Side-chain swaps in a nanobody designed against AseR

The starting design is a nanobody that sets all three CDR loops against the helices and strands of AseR, an HTH-type transcriptional repressor. All structures and binding effects described here are computed, not measured.

Target: MGITKTEHFTEEQNELAILAKAIGHPARIAIIQHLIKVNSCICGDIVNELPLSQPTVSQHLKELKNAGLIKGNFEGNAICYCLNEEGFDKIKGFFEHINIYLENKKTQCC

Starting nanobody: EVQLVESGGGLVQPGGSLRLSCAASGYSVSDLDMGWYRQAPGKGREFVAAILFGGETFYADSVKGRFTISRDNSKNTVYLQMNSLRAEDTAVYYCAAAEVGRSEFDYWGQGTQVTVSS

Predicted structure:
Amino acid sequence: MGITKTEHFTEEQNELAILAKAIGHPARIAIIQHLIKVNSCICGDIVNELPLSQPTVSQHLKELKNAGLIKGNFEGNAICYCLNEEGFDKIKGFFEHINIYLENKKTQCC
Amino acid sequence: EVQLVESGGGLVQPGGSLRLSCAASGYSVSDLDMGWYRQAPGKGREFVAAILFGGETFYADSVKGRFTISRDNSKNTVYLQMNSLRAEDTAVYYCAAAEVGRSEFDYWGQGTQVTVSS
Repeated sequence: MGITKTEHFTEEQNELAILAKAIGHPARIAIIQHLIKVNSCICGDIVNELPLSQPTVSQHLKELKNAGLIKGNFEGNAICYCLNEEGFDKIKGFFEHINIYLENKKTQCC
Repeated sequence: EVQLVESGGGLVQPGGSLRLSCAASGYSVSDLDMGWYRQAPGKGREFVAAILFGGETFYADSVKGRFTISRDNSKNTVYLQMNSLRAEDTAVYYCAAAEVGRSEFDYWGQGTQVTVSS
């Protein structure tokens, strides 16, 4: 198994890689998509929303939290999980930059 | 299975301070949402403070500004620093935990008595 040498890359490149790696799992994509779909925090047992065991769901939530992509909230004695919208800023900007490049290339092609 | 052991309770004078500890075993506190509840004689269990696995903290209005919840992952322990104690803070204090992804606390300690009297 190879280890990426982070000292050879910019801090921004390393941060983007951490975010992409955190998103890059079907279970974590499903969690993110569900949070978007409900357009709010989930204040019920998120384990019930996924076809995964409790320890597996907990690990995926930890990966997303450690990357700063979700945050917790406490409402009416309930524990809730929400997207951390600011946590997506860097990877959002990266994809926006790609999109601008691709759109400009289309206009140059013809 | 998560097991929780509270300590640090005792008798203290009004205006005094205590620090409660909740040692967890069977799970890392970095993987838990944790909180403190209290129950005075003849009353229901009352929320005091919570610290979620990402570090977010929440407090009941009655303790805000006087109590501080914190977590030490290296000791697998959550603390409740209680300052400016009042007689109405007298209760059994319970540590509570939930696995990340759960909406309610499922694991409870046995409780530690805090008594505030002159």

Numbering runs sequentially along each chain, without an antibody scheme. CDR1 and CDR2 meet target Lys62, Lys65 and a hydrophobic patch around Phe74 and Ile79, while the CDR3 backbone hydrogen-bonds to target Asp45, Ile46, Gln54, Ser58, Ile79 and Tyr81. Each trial modifies the parent sequence, the best design so far.

Trial 1 makes G54R in CDR2, where glycine grazes target Lys65. The swap renders the binder less potent in predicted binding. The arginine lies against that lysine, so repulsion between like charges is a likely cause.

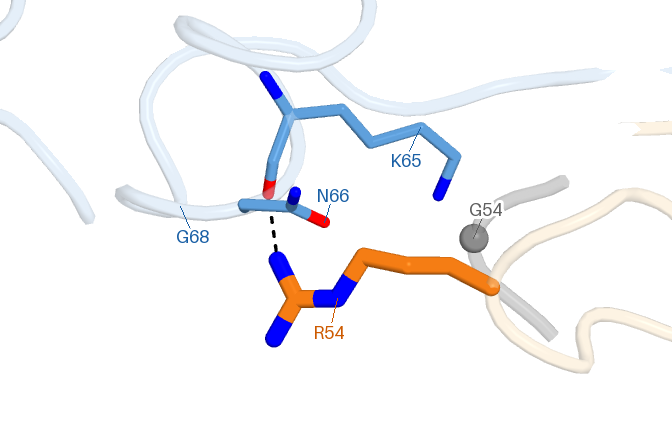
G54R beside target Lys65 and Asn66, with the old residue gray, the new one orange and target residues blue. In every panel, a dashed line is a polar contact in that particular model; some don't hold up in repeat predictions, and the text doesn't count them.

Trial 2 makes S30G in CDR1, where serine has no lasting target contact. Should the binder carry it, affinity is expected to hold about steady, and the parent stays. Glycine makes no lasting contact either.

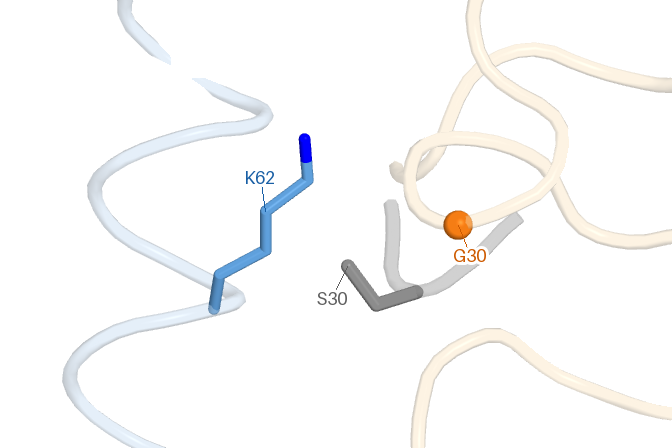
S30G near target Lys62.

Trial 3, E56Q, replaces a CDR2 glutamate that salt-bridges target Lys65 and hydrogen-bonds to the Gly72 backbone. Predicted binding is essentially unchanged relative to the parent, which is kept. Glutamine retains the hydrogen bond without the salt bridge, suggesting that this charge pair adds little.

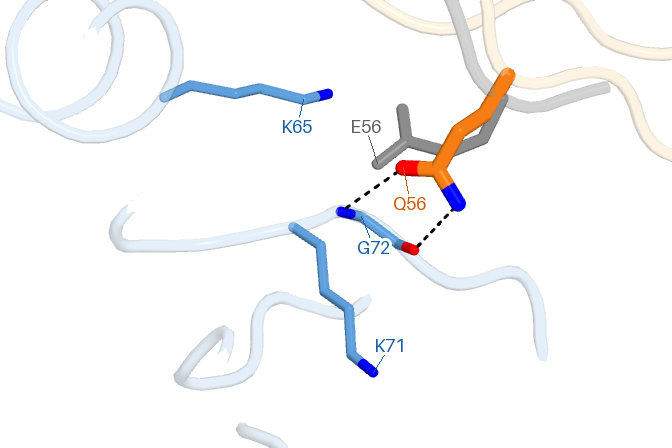
E56Q beside target Lys65, Lys71 and Gly72.

Trial 4 makes E99Y/V100L/S103A in CDR3. The glutamate touches target Gln54, the valine rests against Ser58, Leu61 and Tyr81, and the serine hydrogen-bonds to Asp45. Under these swaps, computed affinity goes up, and the variant becomes the parent sequence. Binder Tyr99 still meets target Gln54 and the backbone hydrogen bonds persist, but leucine loses the contacts with target Leu61 and Tyr81, and alanine lacks the serine's side-chain bond. The contacts do not explain the gain, and no single swap can be credited.

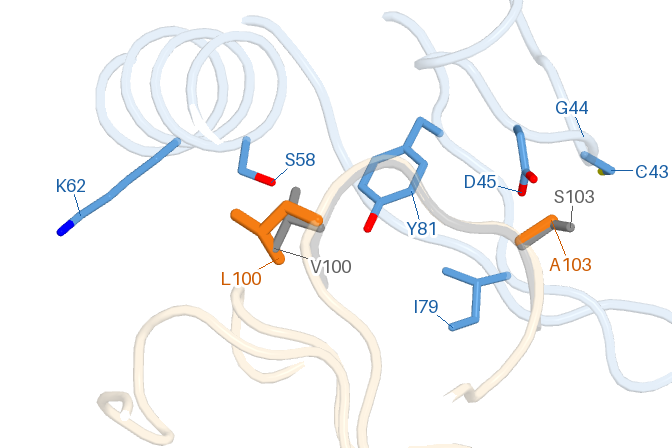
V100L and S103A among target Asp45, Ser58, Ile79 and Tyr81.

Trial 5 concerns A50N/F53M/L100R. In CDR2, alanine touches target Phe74 and phenylalanine touches Lys65 and Tyr81, while the CDR3 leucine meets Ser58. The combination is predicted to hurt binding badly. No reliable bound arrangement emerges, so the cost of putting polar groups at nonpolar positions is only a possible explanation.

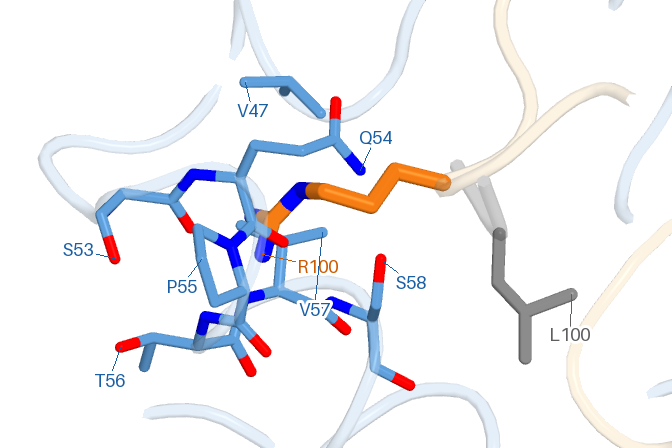
L100R, overlaid on the parent's pose, near target Val47, Gln54 and Ser58.

Trial 6, L52D, replaces a CDR2 leucine lying against target Gly72, Asn73 and Ile79. It renders the binder far less potent in modelled binding. Aspartate still touches target Ile79 and gains a salt bridge to Lys65, but hydrogen bonds to Gly72 and Ser58 disappear elsewhere. The charge pair probably cannot repay the loss of hydrophobic cover.

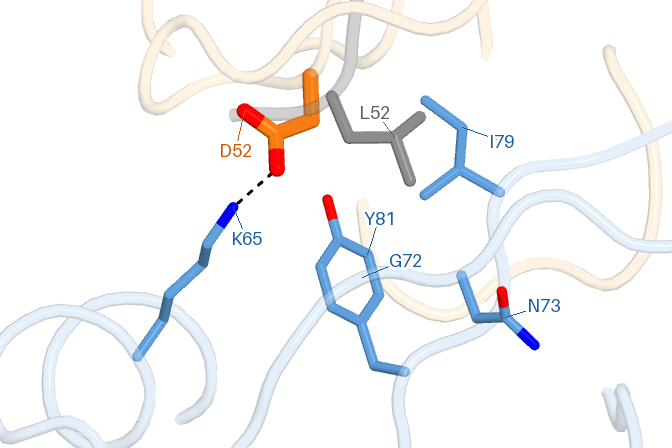
L52D among target Lys65, Gly72, Asn73 and Ile79.

Trial 7 makes D33Y/F58T/L100Q, one swap per CDR. The aspartate hydrogen-bonds to target Tyr81, the phenylalanine covers Asn73 and Phe74, and the leucine meets Ser58. With these swaps, affinity is expected to fall sharply. The variant cannot be placed with confidence, though crowding by tyrosine or lost aromatic packing could contribute.

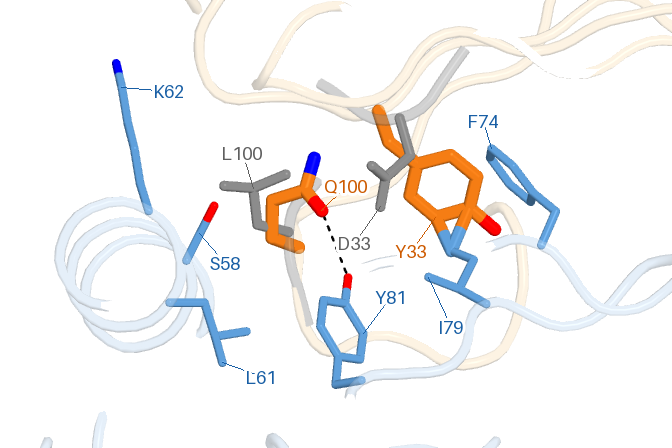
D33Y and L100Q near target Ser58, Leu61, Ile79 and Tyr81.

Trial 8, D31W/F53R/A103V, also spans the CDRs. The aspartate pairs with target Lys62, the phenylalanine touches Lys65 and Tyr81, and the alanine sits against Gly44. Predicted binding is greatly weakened relative to the parent. The bound geometry is uncertain, but added positive charge near the target lysines and a branched residue against the target backbone are plausible liabilities.

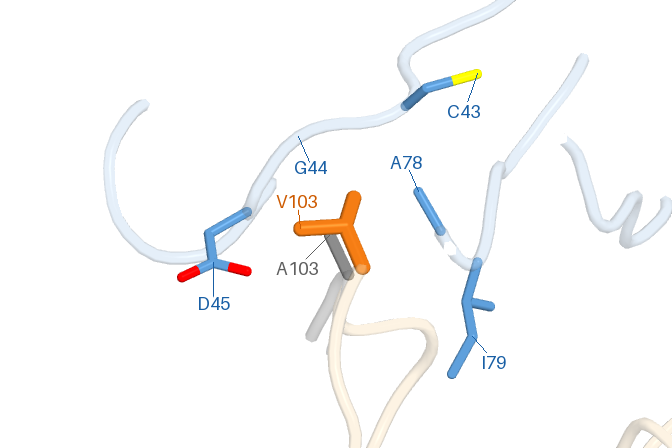
A103V, overlaid on the parent's pose, near target Gly44, Asp45 and Ile79.

Trial 9 makes L52I/F58L/G101N. Both CDR2 residues lie along the target strand from Gly72 to Phe74, and the CDR3 glycine's backbone bonds to target Ile46 and Tyr81. Under these swaps, computed affinity drops steeply. Without a dependable model of the complex, contacts cannot identify the cause.

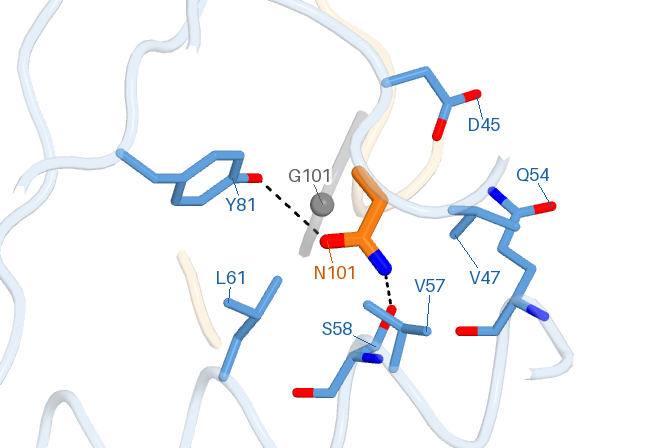
G101N among target Val47, Gln54, Val57 and Tyr81.

Trial 10 concerns D31Q/D33S/G101Y. The CDR1 aspartates engage target Lys62, Ile79 and Tyr81, and the glycine bonds to the target's Ile46 backbone. The set is predicted to hurt binding. Glutamine touches target Lys62 without a salt bridge, serine scarcely reaches Ile79, and tyrosine meets Val47 and Gln54 but loses the Ile46 bond. The lost polar contacts may outweigh the new packing.

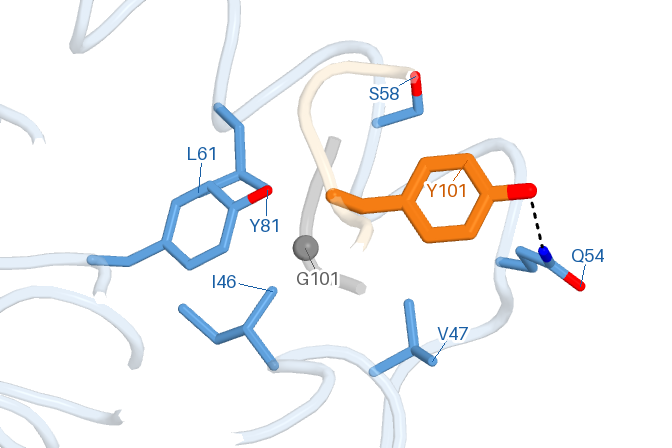
G101Y beside target Ile46, Val47, Gln54 and Tyr81.

Trial 11 makes Y99I/L100T/R102T in CDR3, where tyrosine touches target Gln54, leucine meets Ser58 and arginine salt-bridges Asp45. The swaps leave the binder far less potent in predicted binding. Isoleucine keeps the contact with target Gln54, and binder Thr100 reaches target Leu61 and Tyr81. Binder Thr102 offers only a backbone bond to that tyrosine, making the missing salt bridge a plausible contributor.

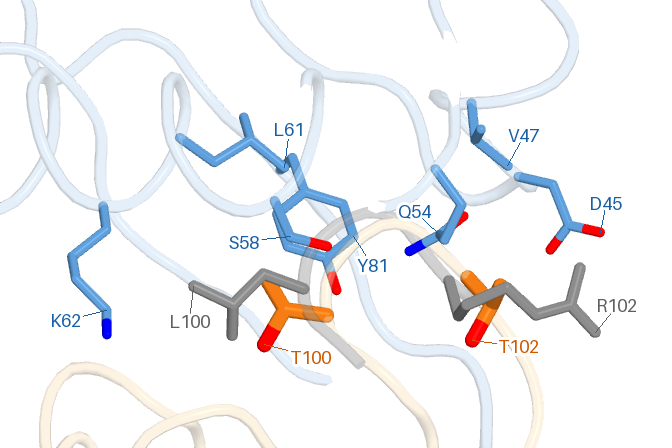
L100T and R102T near target Asp45, Gln54, Leu61 and Tyr81.

Trial 12, D33N, replaces the CDR1 aspartate that touches target Ile79 and hydrogen-bonds to Tyr81. Should the binder carry it, affinity is expected to rise, and this variant becomes the parent sequence. Asparagine keeps both contacts, and a neutral amide probably costs less to bury beside these residues than a carboxylate. Target Lys65 also trades its salt bridge with binder Glu56 for one with Asp31, and bonds to the binder's Ser30 backbone.

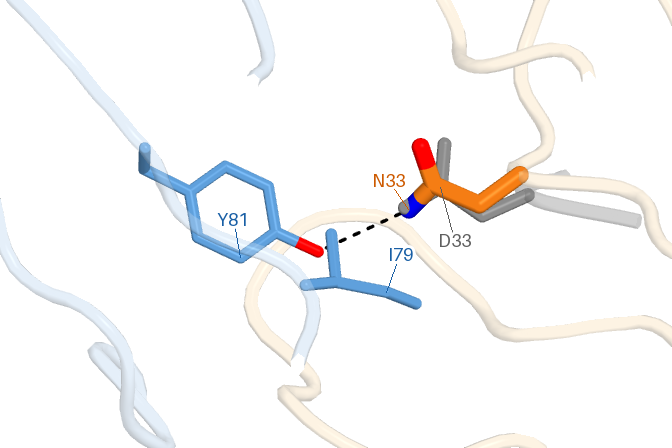
D33N beside target Ile79 and Tyr81.

Trial 13 makes G101Y alone, at the CDR3 glycine bonded to target Ile46 and Tyr81. Predicted binding is weakened relative to the parent. Tyrosine keeps the bond to target Ile46 and adds contacts with Val47, Gln54 and Val57, but the Tyr81 bond and CDR1's hold on Lys65 are lost. The bulky ring may shift how the binder sits.

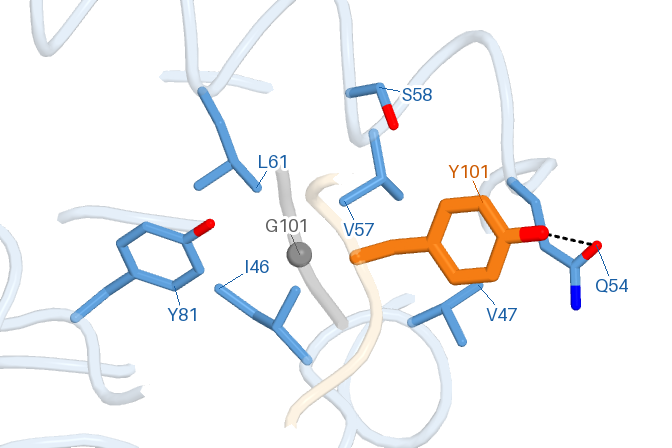
G101Y among target Ile46, Val47, Gln54, Val57 and Tyr81.

Trial 14, D31K, reverses the charge of the CDR1 residue paired with target Lys62 and Lys65. Under this swap, modelled affinity goes down. The new lysine hydrogen-bonds to target Gln59, which apparently does not make up for exchanging salt bridges for neighboring like charges.

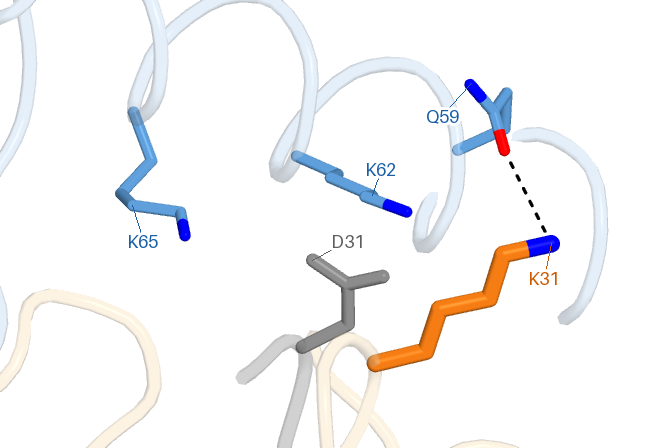
D31K near target Gln59, Lys62 and Lys65.

Trial 15 concerns R102K, at the CDR3 arginine that salt-bridges target Asp45 and touches Gln54. It makes little difference to predicted binding, and the parent stays. Lysine reproduces the contacts, suggesting that positive charge matters more here than the group carrying it.

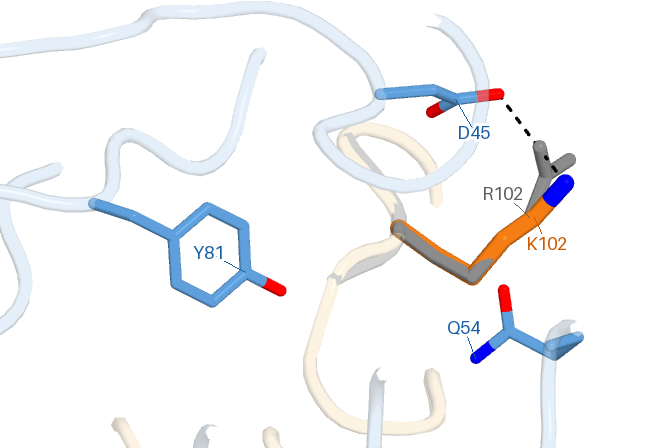
R102K beside target Asp45, Gln54 and Tyr81.

Trial 16 makes L52I/F58Y/G101P, at the CDR2 pair covering target Phe74 and the CDR3 glycine bonded to Ile46 and Tyr81. The swaps render the binder far less potent in computed binding. Isoleucine and tyrosine preserve most of the strand packing, while proline touches target Val47 and Val57 but makes neither backbone bond. Its lack of an amide hydrogen is a likely factor, although the swap is not tested alone.

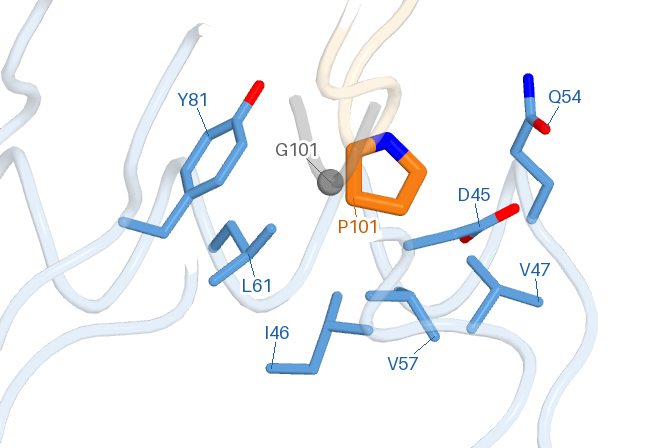
G101P among target Ile46, Val47, Val57 and Tyr81.

Trial 17 makes D31Q/F53D/F58H. The CDR1 aspartate pairs with target Lys62 and Lys65, and the CDR2 phenylalanines cover the target strand from Ile70 to Phe74. With these swaps, affinity is expected to fall sharply. Binder Asp53 takes over the salt bridges but leaves the strand, and histidine retains only target Phe74. Relocated charge pairs seem a poor substitute for aromatic packing.

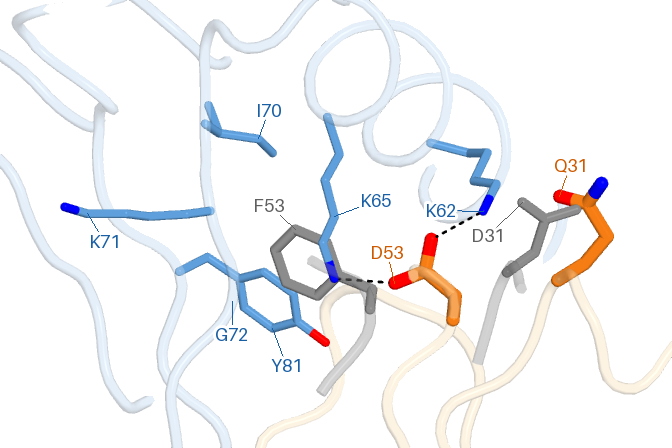
D31Q and F53D near target Lys62, Lys65, Ile70 and Tyr81.

The best design comes from trial 12 and carries D33N/E99Y/V100L/S103A. It is predicted to bind far better than the starting design, with a confidently modelled interface.

Final nanobody: EVQLVESGGGLVQPGGSLRLSCAASGYSVSDLNMGWYRQAPGKGREFVAAILFGGETFYADSVKGRFTISRDNSKNTVYLQMNSLRAEDTAVYYCAAAYLGRAEFDYWGQGTQVTVSS

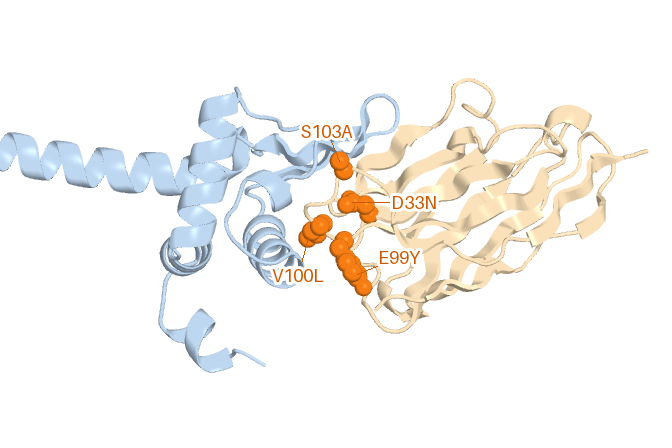
The final complex, with AseR pale blue, the nanobody pale orange and side chains differing from the start as orange spheres.

The predictions favor hydrophobic cover over the target's strands, especially Phe74 and Ile79. Binder Phe47, Leu52, Phe53, Phe58 and Phe105 supply it, with neutral Asn33 hydrogen-bonding to target Tyr81. They also favor an acid at binder position 31, facing target Lys62 and Lys65, and arginine or lysine at 102, facing target Asp45. CDR3 holds on largely through its backbone and fares best with glycine at 101 and with Tyr99, Leu100 and Ala103 as a set. The changes to avoid, on this computed evidence, are positive charge near the target lysines, an acid in place of the hydrophobic CDR2 contacts, and bulk or proline at binder position 101.